# Side-chain replacements in a nanobody against TusB

Target, sulfurtransferase complex subunit TusB from Pseudomonadota: MTLHILNTSPSDRTTFLSCRQALSDEDTLLLIEDGTYWALPLHRRELSHLSARVVVLAPDCQARGIGTDSLNEVDDAGFVALTVQHTRIVSWF

Starting nanobody, numbered sequentially along the chain: QVQLQESGGGLVQAGGSLRLSCAASGNTFSRYVMGWYRQAPGKEREFVAAISRSGATGYADSVKGRFTISRDNAKNTVYLQMNSLKPEDTAVYYCASIDYGYWGQGTQVTVSS

Co-folded model of the target and the binder:
């Protein structure tokens, strides 16, 4: 199981596509910083096609005014828990 | 490029203590999660501890209660306080910027009987 951390916005499609190609069914995708903009409704279709679990970092969504009412979200302690739970971590930036 | 530099390793007798430091240069200090990993000879690198920007921590079961991770964001430094050391804690300890995926060079910790 790999934790993928994506921190770049939808304007960087190349990074997202590389990340998507590396995902497997057992993996988790965590959106942080500007990566949380992928959670906007206009990008949700791109996320719905991923087989991996998608999670957003709640403080980063709050800072950007992004609603999380239909999303799996974690706080800072949840981010640490993800790093403990996954055997590999890959950062996309 | 970015650099992480560990220090504070050394030789210590079982039951003793050491404090590791990891200084970050440039903008490599994680805004989110910093961590410590370790690798003993002939073994895979394993997770030791992590700390978030707000101070939330997580530990491997083998070190809980003995090791404490902390950070000083003003100094761009993360620490690992290691108490009640055991010979099985002998390893090279690596500092990591988890959200950027950068690693330090490592510092050797050796615990003798």
């Amino acid at each position: 199981m790999t934790l993928h951390i994506l921190n770049t916005s939808p304007s960087d499609r190349t990074t997202f596509l590389s990340c998507r190609q590396a995902l497997s069914d057992e993996d988790t995708l965590l959106l942080i910083e500007d990566g949380t903009y992928w959670a906007l409704p206009l990008h949700r279709r791109e996320l719905s096609h991923l087989s991996a679990r998608v999670v957003v970092l709640a403080p980063d969504c709050q800072a950007r005014g992004i609603g999380t009412d239909s999303l799996n979200e974690v706080d800072d302690a949840g981010f640490v828990a993800l790093t403990v739970q996954h055997t590999r971590i890959v950062s996309w930036f | 490029q970015v650099q992480l530099q560990e220090s504070g390793g050394g030789l210590v007798q079982a039951g003793g203590s050491l404090r590791l430091s990891c200084a970050a240069s440039g903008n490599t200090f994680s805004r989110y999660v910093m961590g410590w990993y370790r690798q003993a000879p002939g073994k895979e690198r394993e997770f030791v501890a992590a700390i978030s920007r707000s101070g939330a921590t997580g530990y491997a079961d083998s070190v809980k209660g003995r090791f404490t991770i902390s950070r000083d964001n003003a100094k761009n430094t993360v620490y690992l306080q290691m108490n009640s050391l055991k010979p099985e804690d002998t390893a090279v300890y690596y500092c990591a910027s988890i959200d950027y995926g950068y690693w330090g060079q490592g510092t050797q910790v050796t615990v003798s009987s």

All structures and binding outcomes here are computed predictions, and none comes from an assay.

## Step 1: Ala50 to Met, Tyr102 to Asn

Replacing Ala50 with Met in CDR2 and Tyr102 with Asn in CDR3 made predicted binding much weaker. Ala50 had only grazed the target's Val80 and Thr83, and Tyr102 its Phe93, yet the variant could not be placed reliably on TusB. The longer methionine may have crowded the target helix, although the two effects could not be separated. The starting sequence remained the working design.

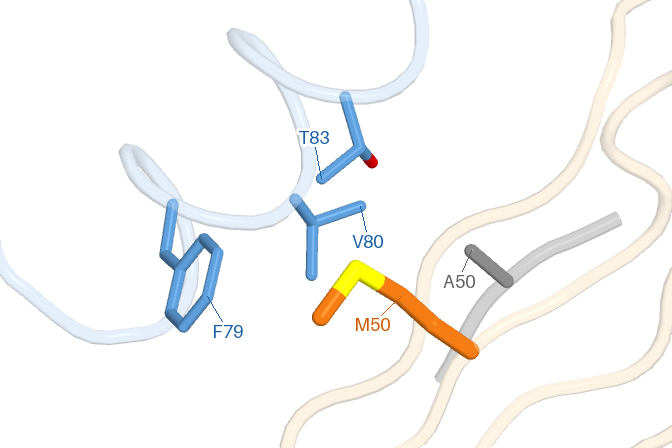
Ala50 to Met near the target's Phe79, Val80 and Thr83, with the old side chain gray, the new one orange and target residues blue. Throughout, dashed lines are the polar contacts of just the one model drawn; the text goes by what most predictions agree on, which may be fewer bonds.

## Step 2: Tyr32 to Met

With Tyr32 changed to Met in CDR1, the nanobody was expected to be a weaker binder. The tyrosine had rested against the target's Ile32, Glu33, Leu57, Asp60 and Phe79, and hydrogen-bonded to Asp60. Methionine, lacking both ring and hydroxyl, kept no lasting contact. The binder's Asp99 gained packing against the target's Phe79, and its Tyr100 a hydrogen bond to Glu33, but these apparently did not compensate. The replacement was dropped.

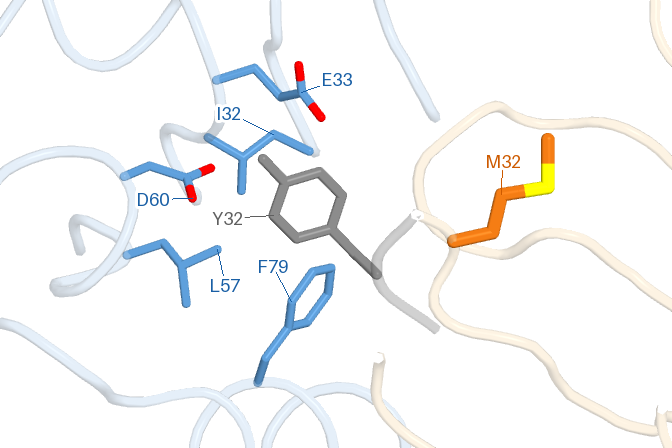
Tyr32 to Met beside the target's Ile32, Glu33, Leu57, Asp60 and Phe79.

## Step 3: Arg53 to Trp, Ser54 to Thr, Ala56 to Ser

The calculation favored a triple replacement in CDR2: Arg53 to Trp, Ser54 to Thr and Ala56 to Ser. Arg53 had formed salt bridges with the target's Asp60 and Asp76, whereas tryptophan lay against Leu57, Asp76 and Phe79, a partly nonpolar patch that suits a broad ring. Thr54 preserved the hydrogen bond and packing with the target's Asp76, and Ser56 still touched its Ala77.

The neighbors adjusted too. The binder's Arg31 took over the salt bridge to Asp60, Ser52 gained a hydrogen bond to Asp76, and Asp99 met Phe79, while Tyr32 lost its packing against Asp60 and Phe79. The gain plausibly came from covering nonpolar surface while both target aspartates kept partners, though this step could not credit any single replacement. All three entered the working design.

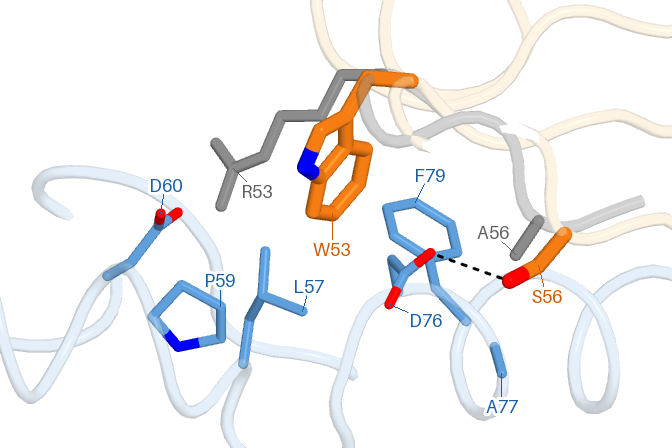
Arg53 to Trp and Ala56 to Ser, with the target's Leu57, Asp60, Asp76, Ala77 and Phe79.

## Step 4: Ser56 to Gly

Predicted binding was much weaker when Ser56 in CDR2 became Gly. Serine had sat against the target's Ala77, but glycine only brushed Val80, and a new contact between the binder's Tyr102 and the target's Phe93 did not offset the loss. Removing the side chain probably cost a close fit and may also have loosened the loop. Ser56 stayed.

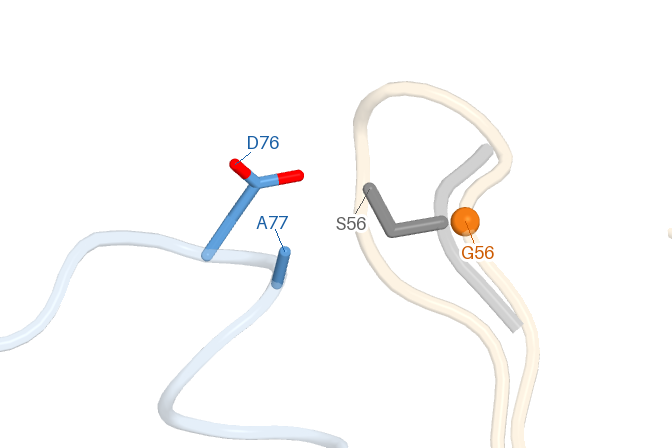
Ser56 to Gly next to the target's Asp76 and Ala77.

## Step 5: Tyr32 to Met, Trp53 to Arg, Asp99 to Leu

Tyr32 to Met, Trp53 to Arg and Asp99 to Leu, one in each CDR, were together strongly disfavored. No dependable binding arrangement emerged. Tyr32 had by then no regular target contact, but Trp53 had covered the target's Leu57, Asp76 and Phe79, and Asp99 had touched Phe79 and made a backbone hydrogen bond to Ser91. Losing the tryptophan ring was one possible cause among the three. None was kept.

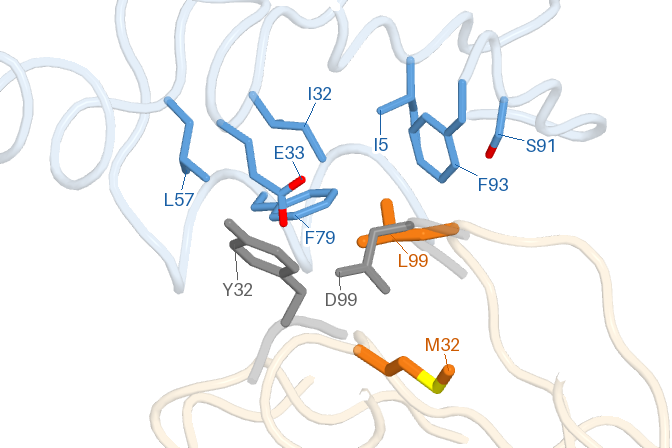
Asp99 to Leu and Tyr32 to Met, with the target's Ile32, Glu33, Leu57, Phe79 and Ser91.

## Step 6: Ser52 to Arg, Ser56 to Lys, Asp99 to Thr

A variant combining Ser52 to Arg, Ser56 to Lys and Asp99 to Thr was expected to be a far weaker binder. Its position on TusB was uncertain. The two CDR2 serines had fitted against the target's Asp76 and Ala77, and Asp99 against Phe79. Although positive charges might seem to suit Asp76, the long side chains may have lacked room, and the branched threonine could also have contributed. The working design was unchanged.

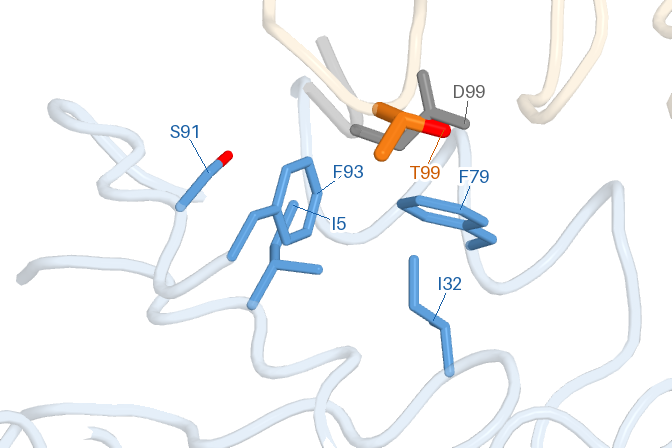
Asp99 to Thr among the target's Ile5, Ile32, Phe79, Ser91 and Phe93.

## Step 7: Ala50 to Val, Tyr100 to Pro, Tyr102 to Leu

Changing Ala50 to Val, Tyr100 to Pro and Tyr102 to Leu weakened predicted binding greatly. The modelled complex was too uncertain to assign new contacts. Ala50 and Tyr102 had touched the target only lightly, while Tyr100 in CDR3 had hydrogen-bonded to its Glu33. Proline cannot donate a hydrogen bond and restricts the backbone, making it a plausible but unproven cause. All three were discarded.

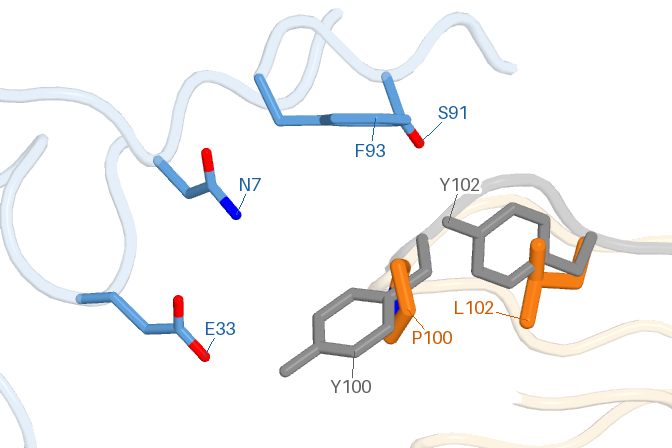
Tyr100 to Pro and Tyr102 to Leu, laid onto the earlier design's pose near the target's Asn7, Glu33, Ser91 and Phe93.

## Step 8: Ala50 to Ser, Ile98 to Asn, Gly101 to Thr

The calculation strongly disfavored the combination of Ala50 to Ser, Ile98 to Asn and Gly101 to Thr. It found no trustworthy placement for this variant. Ile98 in CDR3 had nestled against the target's Thr83 and Ile89, with a backbone hydrogen bond to Ser91, whereas Ala50 and Gly101 had made only marginal contact. A polar amide would be expected to suit that largely nonpolar spot poorly, though it was not tested alone. Nothing was carried forward.

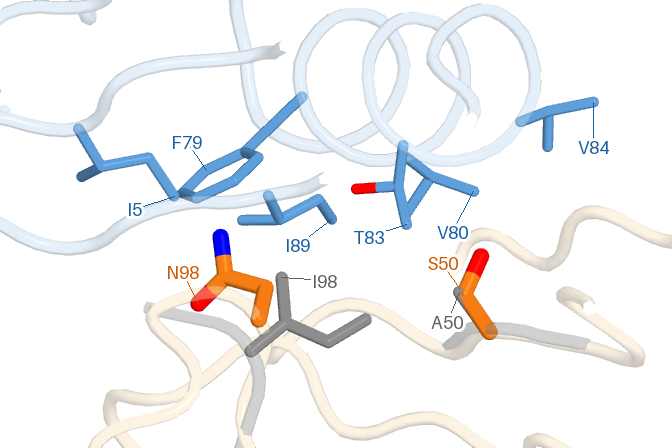
Ile98 to Asn and Ala50 to Ser, laid onto the earlier design's pose near the target's Phe79, Val80, Thr83 and Ile89.

## Step 9: Trp53 to Lys

Replacing Trp53 with Lys gave a design expected to be a much weaker binder. Where the ring had spanned the target's Leu57, Asp76 and Phe79, lysine merely skimmed Asp76. The binder also lost the salt bridge from Arg31 to Asp60 and the hydrogen bond from Ser52 to Asp76. This suggested that tryptophan both covered nonpolar surface and steadied nearby polar contacts, so it was retained.

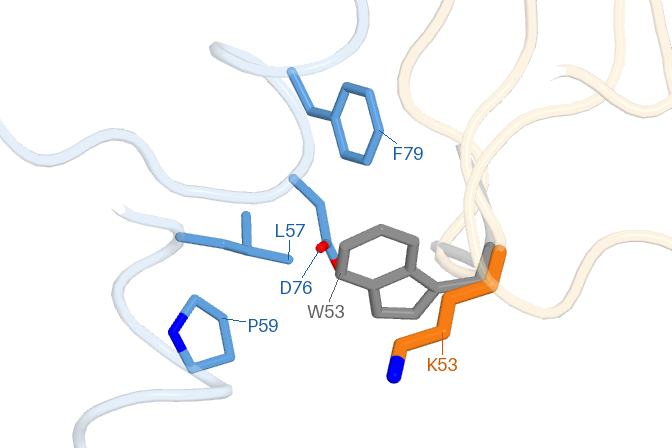
Trp53 to Lys facing the target's Leu57, Pro59, Asp76 and Phe79.

## Step 10: Ser56 to Ala, Tyr59 to Trp

Predicted binding was weaker with Ser56 to Ala and Tyr59 to Trp in CDR2. Alanine still met the target's Ala77, tryptophan grazed Val84 as tyrosine had, and the binder's Tyr102 gained contact with the target's Phe93. These contacts did not explain the decline. Both replacements were set aside.

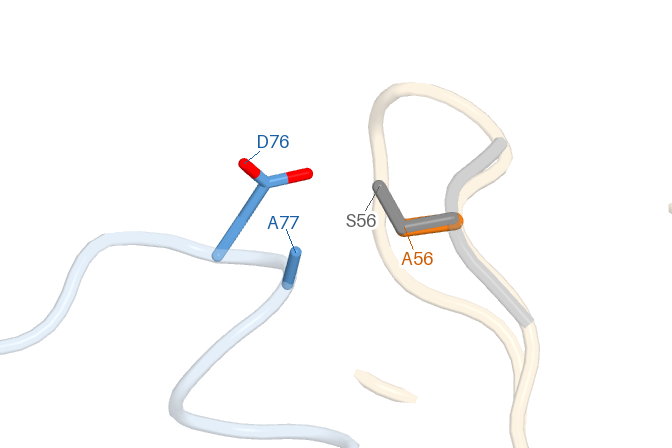
Ser56 to Ala beside the target's Asp76 and Ala77.

## Step 11: Ser52 to Asp

On its own, Ser52 to Asp in CDR2 was heavily disfavored. The serine had pressed against the target's Asp76 and hydrogen-bonded to it, while the variant had no well-defined binding position. Aspartate probably failed because it replaced a small hydrogen-bond donor with a bulkier negative group beside another negative charge. Ser52 stayed.

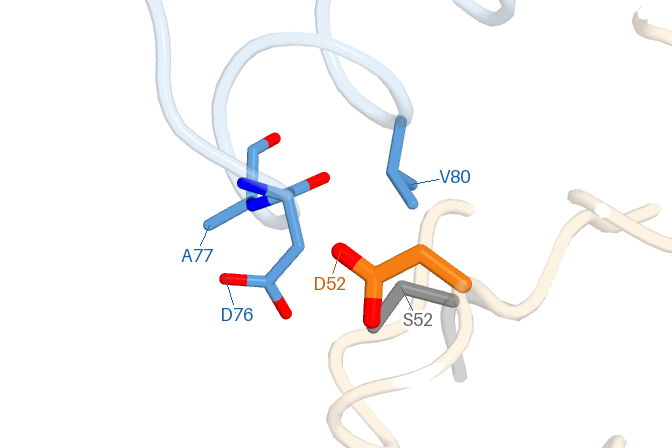
Ser52 to Asp, laid onto the earlier design's pose near the target's Asp76, Ala77 and Val80.

## Step 12: Ser56 to Asn

The design with Ser56 changed to Asn was expected to be a weaker binder. Both side chains touched the target's Ala77, so the contacts offered no clear reason. Together with the glycine result, this hinted at a preference for a small side chain over either a larger one or none. The working design kept serine.

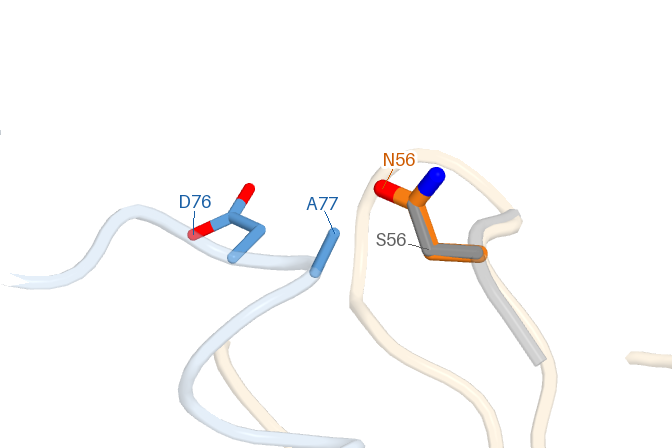
Ser56 to Asn next to the target's Asp76 and Ala77.

## Step 13: Ile51 to Val, Ser52 to Asn, Ser56 to Arg

Three CDR2 replacements, Ile51 to Val, Ser52 to Asn and Ser56 to Arg, left predicted binding far weaker. The variant could not be positioned with any certainty. Ile51 had only brushed the target's Val80, but the serines had fitted against Asp76 and Ala77. As in step 6, both were enlarged, which suggested crowding without identifying the responsible position. The variant was dropped.

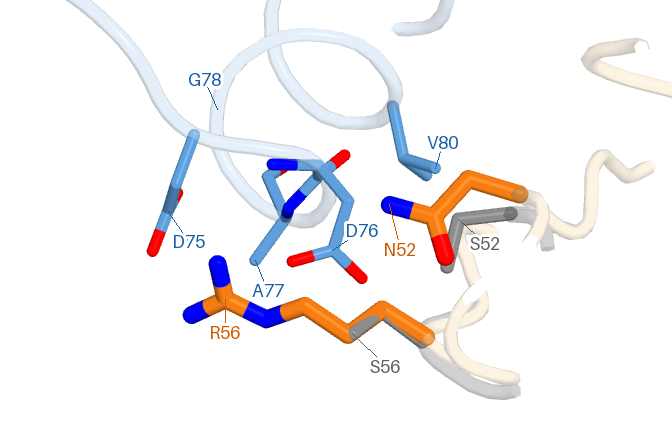
Ser52 to Asn and Ser56 to Arg, laid onto the earlier design's pose near the target's Asp76, Ala77 and Val80.

## Step 14: Tyr32 to Arg, Trp53 to Arg

The calculation disfavored Tyr32 to Arg paired with Trp53 to Arg. Unlike the disengaged tyrosine, Arg32 reached the target's Leu57 and Phe79 and formed a salt bridge with Asp60. Arg53 exchanged the ring's packing for a salt bridge with Asp76. However, the binder's Arg31 lost its own bridge to Asp60, Ser52 its hydrogen bond to Asp76, and Thr54 its packing there. The arginines thus seemed to displace existing interactions, and neither was kept.

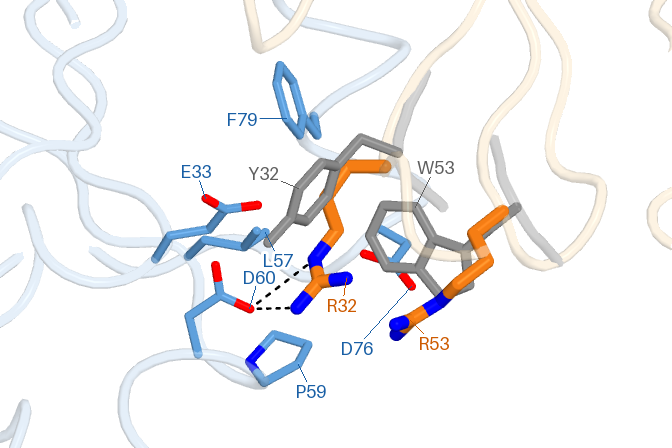
Tyr32 to Arg and Trp53 to Arg, with the target's Leu57, Asp60, Asp76 and Phe79.

## Step 15: Asp99 to Asn

Predicted binding was stronger after Asp99 in CDR3 became Asn. Aspartate had touched the target's Phe79 and made a backbone hydrogen bond to Ser91. Asparagine lacked that bond here but lay against both Ile32 and Phe79. A neutral amide of nearly the same shape is probably easier than a charge to bury against those nonpolar residues. Asn99 joined the working design.

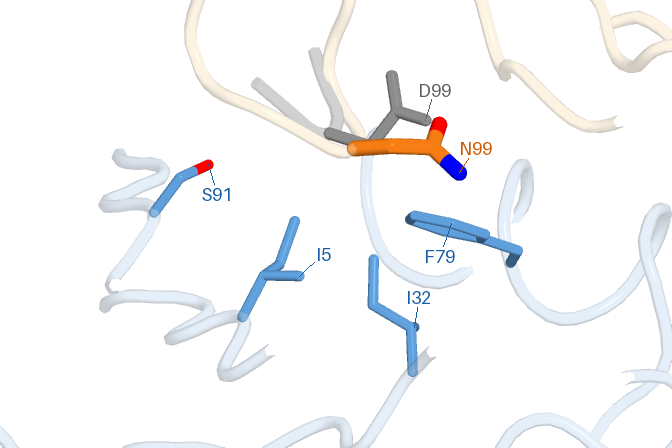
Asp99 to Asn among the target's Ile5, Ile32, Phe79 and Ser91.

## Step 16: Tyr102 to Ser

Replacing Tyr102 with Ser in CDR3 left predicted binding essentially unchanged. The tyrosine had only skimmed the target's Phe93, and serine made no persistent contact, so the ring apparently contributed little. The working design kept Tyr102.

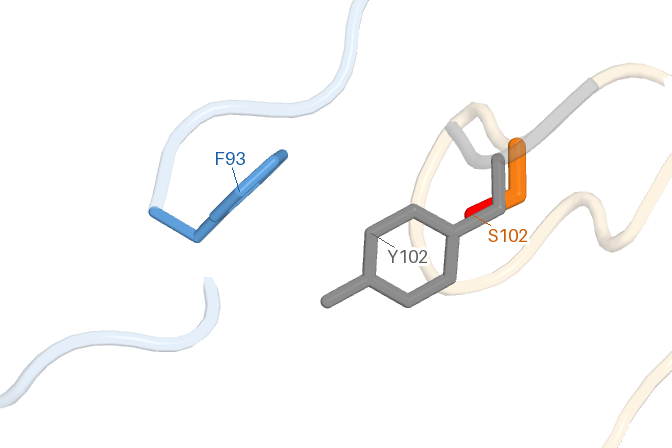
Tyr102 to Ser near the target's Phe93.

## Step 17: Tyr32 to Gln, Gly101 to Ser

With Tyr32 to Gln in CDR1 and Gly101 to Ser in CDR3, the nanobody was expected to be a stronger binder. Neither residue at position 32 held a regular target contact. Gly101 had by then made a backbone hydrogen bond to Ser91 on a target strand. Ser101 preserved it and used its hydroxyl to bond with both the backbone and the side chain of Ser91.

The binder's Asn99 also regained its backbone bond to Ser91, and framework Trp103 met the target's Ile89, while Tyr100 lost contact with Asn7. Firmer attachment to the strand was a plausible explanation, although neither replacement was tested alone. Both were carried forward.

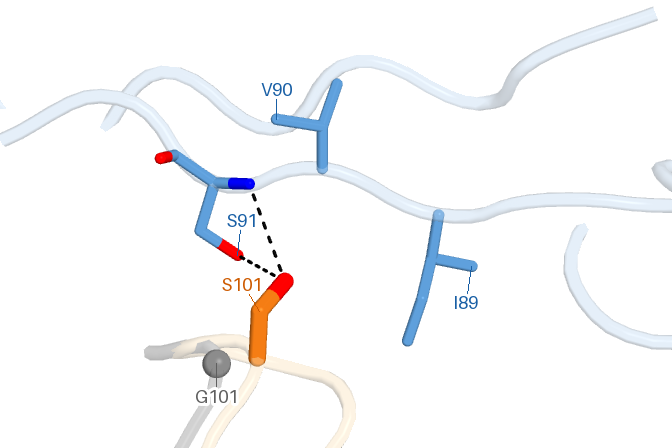
Gly101 to Ser alongside the target's Ile89, Val90 and Ser91.

## The resulting design

The best design came from step 17: QVQLQESGGGLVQAGGSLRLSCAASGNTFSRQVMGWYRQAPGKEREFVAAISWTGSTGYADSVKGRFTISRDNAKNTVYLQMNSLKPEDTAVYYCASINYSYWGQGTQVTVSS

It carried Tyr32 to Gln, Arg53 to Trp, Ser54 to Thr, Ala56 to Ser, Asp99 to Asn and Gly101 to Ser. Its predicted binding was much stronger than that of the starting nanobody, and its interface was modelled with confidence.

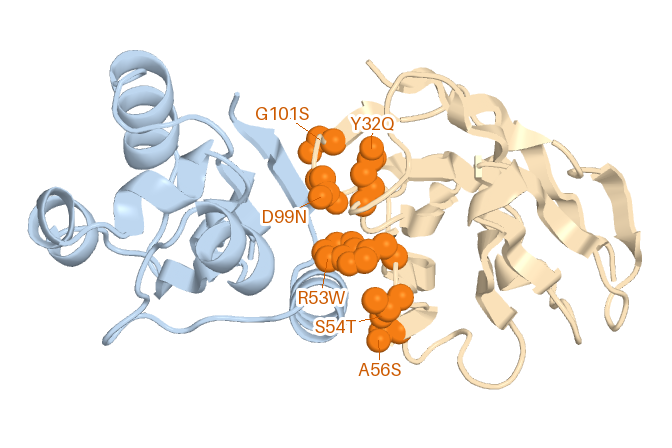
The final complex, with the target pale blue, the binder pale orange and side chains that differ from the start as orange spheres.

## What TusB wants from a binder

The predictions favored nonpolar cover around the target's Phe79. The binder's Trp53 supplied a broad ring over Leu57 and Phe79, Val33 met Phe79 and Val80, and Ile98 met Phe79, Thr83 and Ile89. Framework Phe47 and Trp103 extended this cover to the target's Val84 and Ile89. At binder position 99, neutral asparagine was preferred to aspartate.

Along the helix bearing the target's Asp76 and Ala77, the favored designs used small hydroxyl side chains: Ser52 and Thr54 bonded to Asp76, and Ser56 rested against Ala77. CDR3 held the target's Ser91 through the backbones of Ile98, Asn99 and Ser101, and through the Ser101 hydroxyl. The binder's Arg31, Glu44 and Tyr100 supplied polar partners for the target's Asp60, Arg88 and Glu33, respectively. Binder positions 32 and 102 ultimately contributed little direct contact.

The calculation argued against aspartate at binder position 52, lysine in place of Trp53, and glycine or asparagine at 56. Long positive side chains in CDR2, larger residues at 50, a polar residue at 98 and proline at 100 also appeared in disfavored variants, but were not judged separately from the replacements that accompanied them.